# Fitting a nanobody to a DUF1893 protein

How does a binder grip a surface that mixes greasy side chains with exposed backbone? Nonpolar groups call for close packing, while backbone groups need well-aligned hydrogen-bond partners. This site on a DUF1893 domain-containing protein from Thermoplasmata presents both, and the binder is a nanobody. All structures and binding effects described here come from computation, not measurement.

Target sequence: MFEGYRYMVVEEIIDELEQVKQYLDRHEVSIVAMKNGQIIGSENGKGLSSFLKLIDEHKGDLLDCIIGVRILGKAFGFLCRYVNAKAVYATKGTKKAISTLIVGGIQSQVSDIVEPVYVSTHDEICPYERLMDKINDPVEAYNMLCESFISAE

Starting nanobody: QVQLQESGGGLVQPGGSLRLSCAASGRISSNALMSWFRQAPGKEREFVAVAGWSSGSTFYADSVQGRFTVSRDDAKNTVYLQMNSLKPEDTAVYYCAIIYIVDDFLFLFYWGQGTQVTVSS

The two are predicted to dock like this:
């Protein structure tokens, strides 16, 4: 149920996306989560492990949050759907990642749309991005990424 | 600001059909996307279908492909969802949304109020 959804929500989301963008512009973090106008968490590590760490630390508190990230690939898009983010800001993102968010009902702002190879060479582990091409379920994506993180320890 | 109102929901037997309508107040831009989502009691919202307003390109969730069709009427500023071969699993509140694409690829969702569809013998 879309409880509490109102016409004014879109204007609030635009303002919140801008706040997240400004936070990323001014801080050395790779991912940030904001809820109710407050930064609730951030990580400055590289790649998908930063998002998985944020999810683990905040669990259900990410529901309806605004996520800010520098590079948005398909795997990040699935994780945003997994936590039921309300909206996502990205400095750079792929068309596939935006499509993944749209299918999840997640609003987005992407400052620069880039080709998939850019994501693979700058922030994402190449095998993970290709693996995500075969996955259509965000719960399955989260479980698979978590298994990879645990194995790497 | 766009306001959306769904209609056409109701009670139908398995195998039956329903046609949902979503009337929009205000102009729909040529690059907008029209979409349908649904939410059953106790479950997360679920994508159903999306179509480009001007392009007519469509994409459907696997669970409804071949049974559901999105269409539109520009003159009435209205989006339709034709639902055929309905199953009990299709029981949900159905929401339409218009997705506006603004400069710098800002994707904004304007949601309707929802209409109940119940598929029961």
């Amino acid at each position: 149920m879309f409880e509490g959804y109102r016409y004014m929500v879109v204007e609030e989301i635009i303002d919140e996306l801008e706040q997240v963008k400004q936070y990323l512009d001014r801080h050395e973090v790779s991912i940030v989560a904001m809820k109710n106008g407050q930064i609730i968490g951030s990580e400055n590590g590289k790649g998908l492990s930063s998002f998985l760490k944020l999810i683990d630390e905040h669990k259900g508190d990410l529901l309806d949050c605004i996520i800010g990230v520098r590079i948005l690939g398909k795997a990040f898009g699935f994780l945003c759907r997994y936590v039921n983010a309300k909206a996502v800001y990205a400095t750079k993102g792929t068309k596939k990642a935006i499509s993944t968010l749209i299918v999840g009902g997640i609003q987005s702002q992407v400052s620069d749309i880039v080709e998939p190879v850019y994501v693979s060479t700058h922030d994402e582990i190449c095998p993970y991005e290709r693996l995500m091409d075969k996955i259509n379920d965000p719960v399955e994506a989260y479980n698979m990424l978590c298994e990879s993180f645990i194995s790497a320890e | 600001q766009v306001q959306l109102q769904e209609s056409g929901g109701g009670l139908v037997q398995p195998g039956g059909s329903l046609r949902l309508s979503c009337a929009a107040s205000g102009r729909i831009s040529s690059n907008a996307l029209m979409s349908w989502f649904r939410q059953a009691p106790g479950k997360e919202r679920e994508f159903v279908a999306v179509a480009g307003w001007s392009s007519g390109s469509t994409f459907y969730a696997d669970s409804v492909q071949g049974r559901f069709t999105v269409s539109r009427d520009d003159a009435k500023n209205t989006v339709y969802l034709q639902m055929n071969s309905l199953k009990p699993e299709d029981t949900a509140v159905y929401y339409c949304a218009i997705i506006y694409i603004v400069d710098d690829f800002l994707f904004l969702f304007y949601w309707g109020q929802g209409t109940q569809v119940t598929v029961s013998s």

Residues are numbered sequentially along each chain, without an antibody numbering scheme. The nanobody's CDR3 loop lies along the target strand running from Gln107 to Val110 and reaches the nearby helices. Each candidate adds a mutation to the running best, initially the starting nanobody.

## Phe107Tyr

Problem: The binder's Phe107, in CDR3, packs against target Ile98 and Ile102 and forms a backbone hydrogen bond with target Ser108. Which way does Phe107Tyr shift predicted affinity?

Solution: Upward, so this candidate becomes the running best. Tyrosine keeps the ring and the same contacts. Its hydroxyl may suit a partly exposed position, but no new interaction explains the gain.

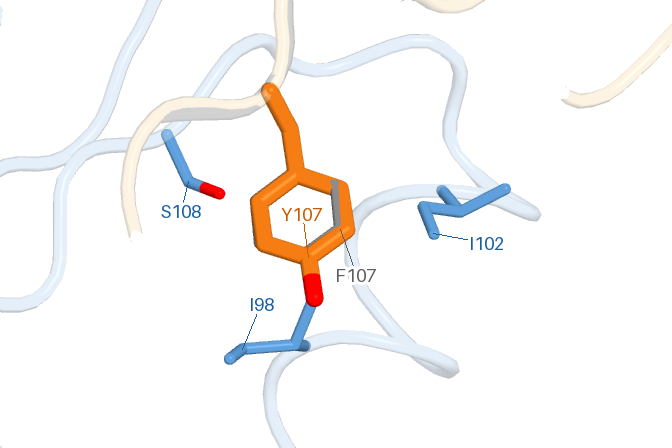
Phe107Tyr beside target Ile98, Ile102 and Ser108, with the old side chain gray, the new one orange and target residues blue. In every panel, a dashed line is a polar contact in that particular model; only those that persist from model to model count as bonds in the text.

## Gly52Phe

Problem: The binder's Gly52, in CDR2, has no lasting contact with the target. True or false: the Gly52Phe variant is predicted to bind less tightly than the running best?

Solution: True, by a wide margin. Phenylalanine makes no stable target contact either, so its bulk may instead disturb the nanobody's own structure.

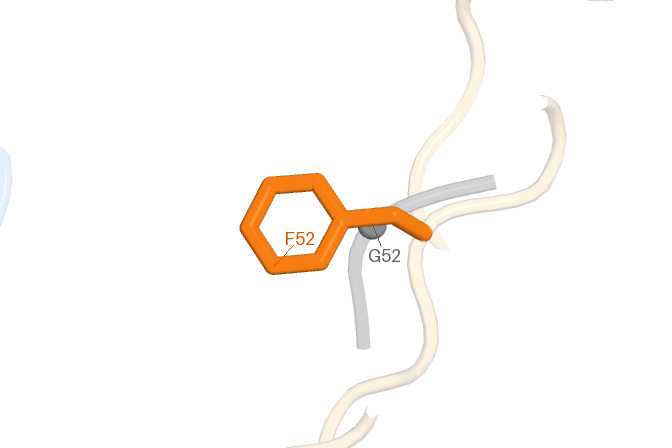
Gly52Phe, with no target residue near enough to draw.

## Leu106Arg

Problem: The binder's Leu106, in CDR3, rests against target Gln109. True or false: with Leu106Arg, the modelled binder no longer binds as well as the running best?

Solution: True; predicted binding is much weaker. Yet arginine touches target Ile14 and Gln109, hydrogen-bonds to Gln109 and forms a salt bridge with Glu18. These gains may not repay the cost of stripping water from a charged, flexible side chain.

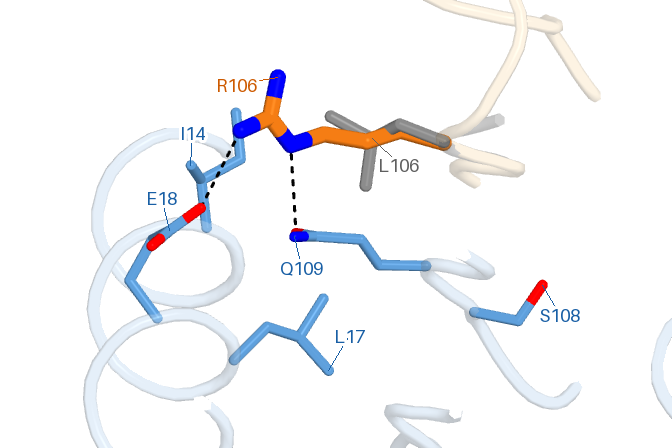
Leu106Arg with target Ile14, Leu17, Glu18, Ser108 and Gln109.

## Leu33Ser

Problem: The binder's Leu33, in CDR1, only grazes target Ile102. In which direction does Leu33Ser move affinity?

Solution: Downward; a steep drop is predicted. Serine has no persistent target contact, although binder Gln3 now meets target Glu3 and binder Trp111 hydrogen-bonds through the backbone to target Arg6. Leucine perhaps supports the binding surface from within.

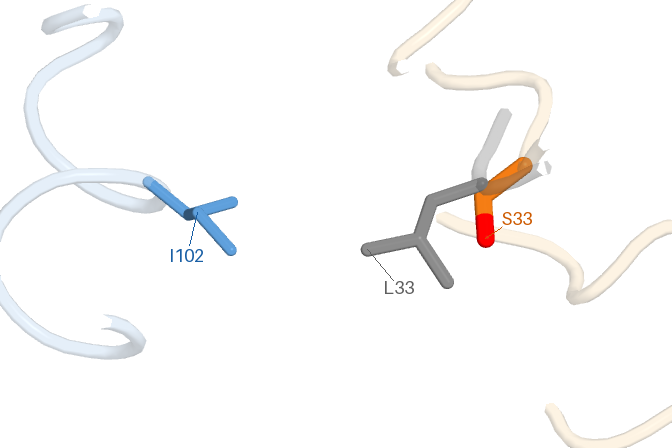
Leu33Ser near target Ile102.

## Asp103Arg

Problem: The binder's Asp103, in CDR3, makes no consistent target contact. True or false: the Asp103Arg variant is expected to bind less tightly than the running best?

Solution: True, it is predicted to bind less tightly. Arginine also finds no partner, while binder Gln1 picks up contact with target Tyr7. The contacts leave the loss unexplained, though reversing a charge could alter the loop's shape.

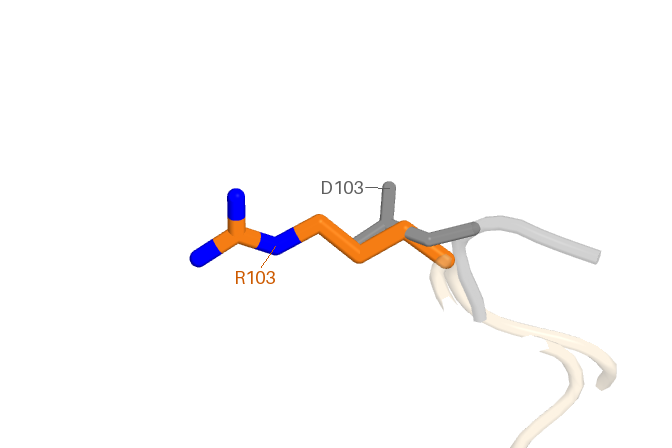
Asp103Arg, with no target residue close enough to show.

## Thr58Pro

Problem: The binder's Thr58, in CDR2, has no steady partner on the target. True or false: with Thr58Pro, predicted binding falls short of the running best?

Solution: False; computed binding is about equal, and the running best stands. Proline also stays off the target, and its rigid ring is apparently tolerated here.

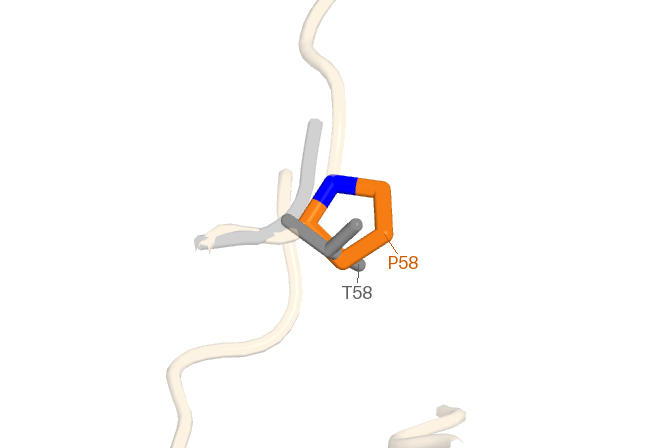
Thr58Pro, with no target residue within drawing range.

## Phe105Asn

Problem: In the running best, the binder's Phe105, in CDR3, forms a backbone hydrogen bond with target Val110. Where does Phe105Asn take affinity?

Solution: Upward; affinity likely rises, and the new running best carries Phe107Tyr + Phe105Asn. Asparagine keeps the bond, which needs no particular side chain. A small polar group may suit this spot better than a large ring with little to pack against.

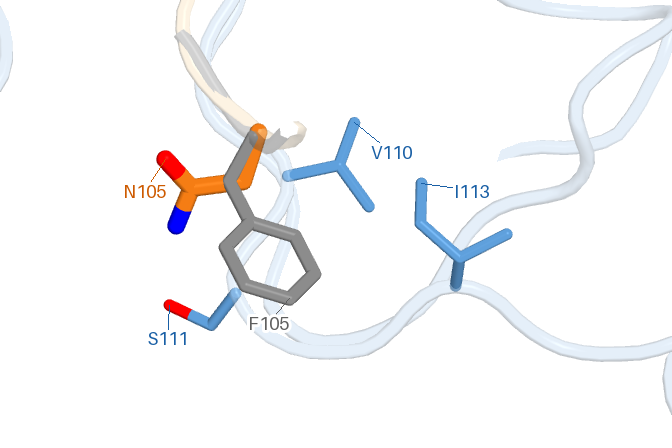
Phe105Asn with target Val110, Ser111 and Ile113.

## Leu106Arg alongside Asn105

Problem: The binder's Leu106, now next to Asn105, still lies against target Gln109. True or false: this Leu106Arg variant is predicted to bind less tightly than the running best?

Solution: True, modelled binding weakens. Arginine again pairs with target Glu18 and both touches and hydrogen-bonds to Gln109. On either background, the extra polar bonds seem not to compensate for losing leucine.

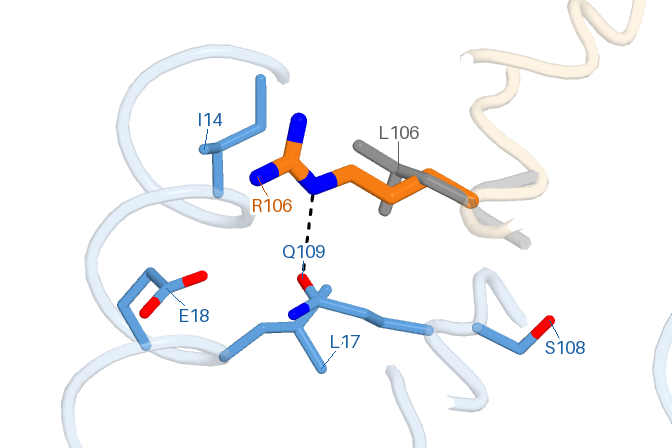
Leu106Arg among target Ile14, Leu17, Glu18, Ser108 and Gln109.

## Gly52Phe alongside Asn105

Problem: The binder's Gly52 still has no stable target contact. True or false: with Gly52Phe, the current binder is no longer expected to bind as well?

Solution: True; predicted binding is again far weaker. The ring gains no target partner, and the repeated loss suggests that the nanobody lacks room for it.

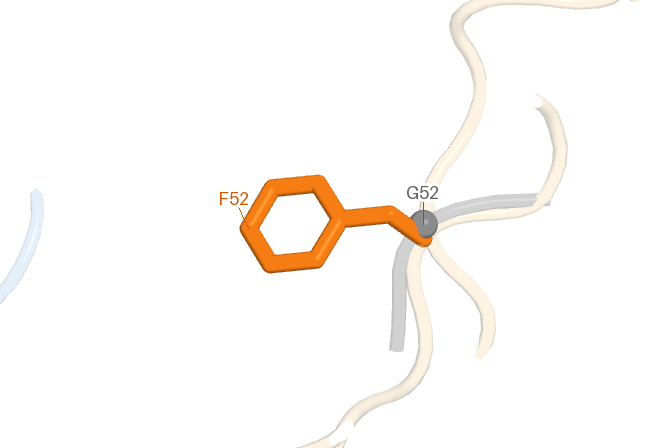
Gly52Phe, with no target residue close enough to appear.

## Phe109Ser

Problem: The binder's Phe109, in CDR3, packs against target Ile102, Gly105, Ile106 and Gln107, and makes a backbone hydrogen bond to Gln107. Which way does Phe109Ser shift affinity?

Solution: Downward; affinity likely drops. Serine retains only the hydrogen bond, and the nanobody shifts position. Binder Phe37 leaves target Val103 and Gly105, and binder Arg45 loses its bond to the target's Gly104 backbone. Binder Glu44, Ile99 and Leu106 newly touch target Asn136, Ile102 and Ile14, respectively. The ring probably anchors the original orientation.

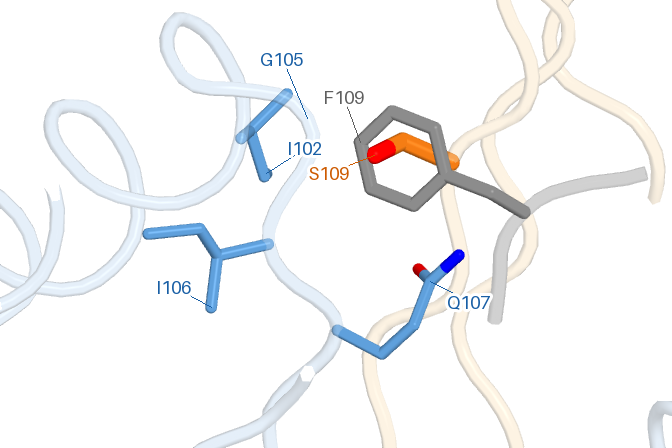
Phe109Ser with target Ile102, Gly105, Ile106 and Gln107.

## Asn105Ser

Problem: The binder's Asn105 holds target Val110 backbone to backbone. True or false: the Asn105Ser variant is predicted to bind less tightly than the running best?

Solution: False; modelled binding is roughly equal, and Asn105 stays. Serine preserves the bond, consistent with either small polar side chain sufficing.

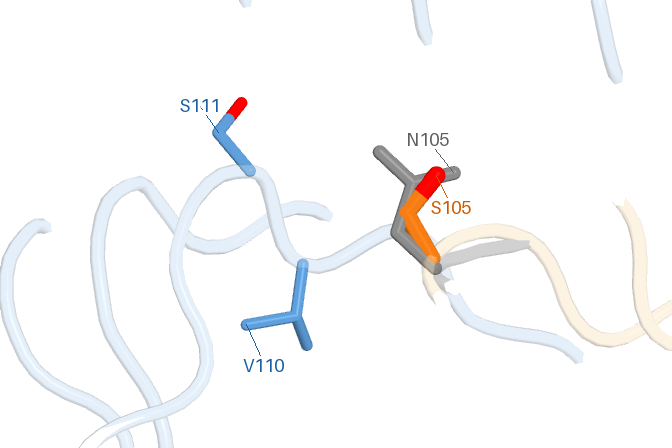
Asn105Ser beside target Val110 and Ser111.

## Leu108Gln

Problem: The binder's Leu108, in CDR3, nestles against Val10 and Ile14 on a target helix. True or false: with Leu108Gln, predicted binding no longer matches the running best?

Solution: True, and the computed loss is large. Glutamine merely brushes target Ile14 and Gln107, although binder Asn105 gains packing against target Val110. A polar amide is probably a poor match for this greasy patch.

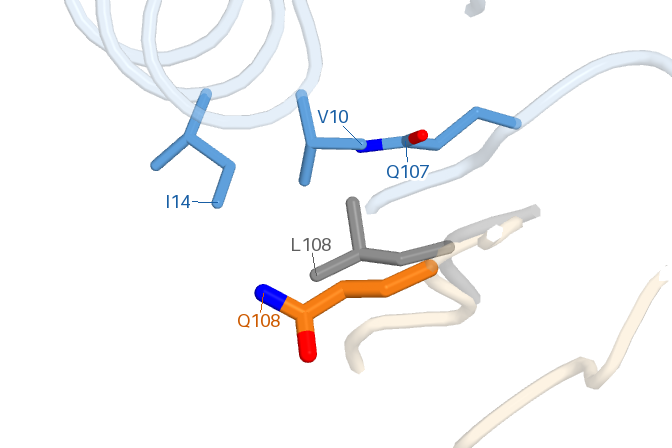
Leu108Gln with target Val10, Ile14 and Gln107.

## Leu108Phe

Problem: The binder's Leu108 remains against target Val10 and Ile14. In which direction does Leu108Phe move affinity?

Solution: Sharply downward in the prediction, with no reliable binding arrangement from which to read contacts. Together with the glutamine result, this suggests that the patch needs leucine's shape as well as its nonpolar character.

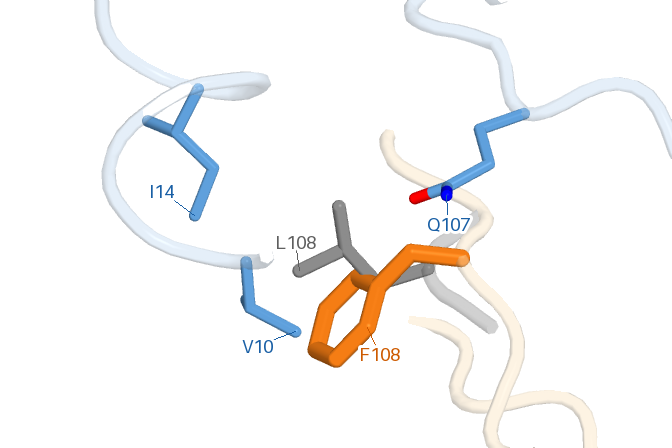
Leu108Phe near target Val10, Ile14 and Gln107.

## Ile99Tyr

Problem: The binder's Ile99, in CDR3, lightly touches target Ile102. True or false: the Ile99Tyr variant is expected to bind less tightly than the running best?

Solution: True; predicted binding is far poorer, and the nanobody's placement becomes uncertain. The larger ring might crowd the loop or the interface.

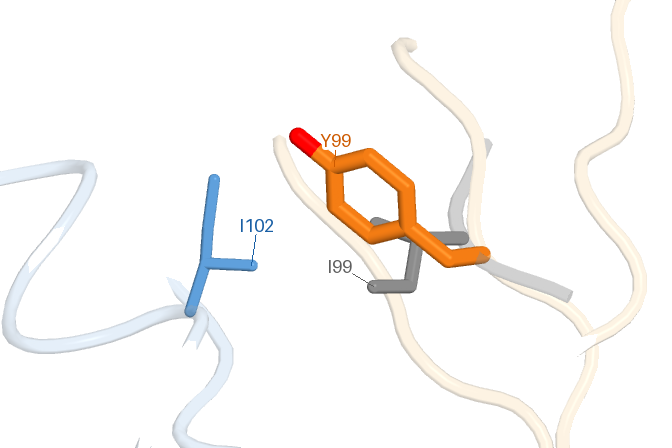
Ile99Tyr near target Ile102.

## Phe109Leu

Problem: The binder's Phe109 covers target Ile102, Gly105, Ile106 and Gln107. True or false: with Phe109Leu, the modelled binder no longer binds as well as the running best?

Solution: True, predicted binding is much weaker. Leucine keeps target Gly105 and Gln107, including the backbone hydrogen bond, but loses both isoleucines. As with serine, the ring's broad reach seems to be missed, though the contacts do not explain why leucine fares worse.

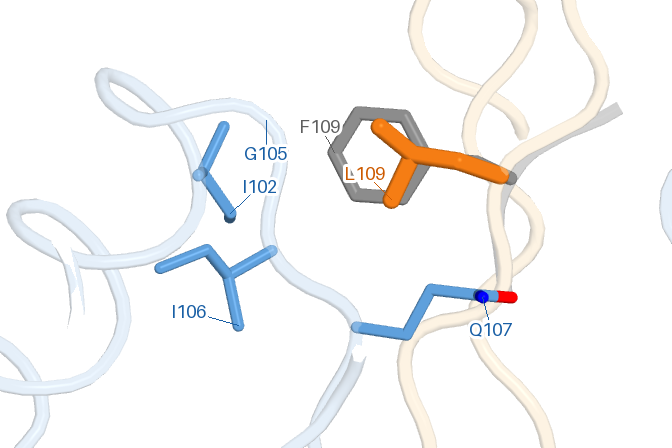
Phe109Leu with target Ile102, Gly105, Ile106 and Gln107.

## The resulting nanobody

The best design carries Phe107Tyr + Phe105Asn. It is predicted to bind far better than the starting nanobody, and its interface is modelled with confidence.

Final sequence: QVQLQESGGGLVQPGGSLRLSCAASGRISSNALMSWFRQAPGKEREFVAVAGWSSGSTFYADSVQGRFTVSRDDAKNTVYLQMNSLKPEDTAVYYCAIIYIVDDNLYLFYWGQGTQVTVSS

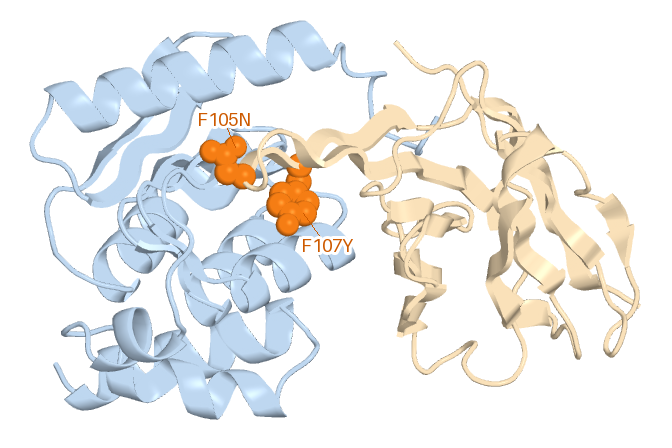
The whole complex, with the target pale blue, the binder pale orange and the side chains that differ from the start as orange spheres.

## What this target wants from a binder

The predictions favor a CDR3 that hydrogen-bonds along the target strand, with binder positions 105, 107 and 109 meeting target Val110, Ser108 and Gln107. Preferred binder side chains are asparagine or serine at 105, leucine at 106 against target Gln109, tyrosine at 107 against target Ile98 and Ile102, leucine at 108 against target Val10 and Ile14, and phenylalanine at 109 reaching target Ile102 and Ile106.

Other modelled contacts, untested by mutation, surround this core. Binder Tyr110 meets target Val10, binder Phe37 and Phe47 cover target Val103, and binder Arg45 bonds to the backbone of target Gly104 and Gly105. Binder Gln39, Arg45, Tyr95 and Trp111 gather around target Phe2.

Within the binder, the predictions disfavor arginine at 103 or 106, glutamine or phenylalanine at 108, and smaller side chains at 109. They also favor keeping Leu33, Gly52 and Ile99, where the replacements tried are costly even though these residues hardly meet the target, if at all.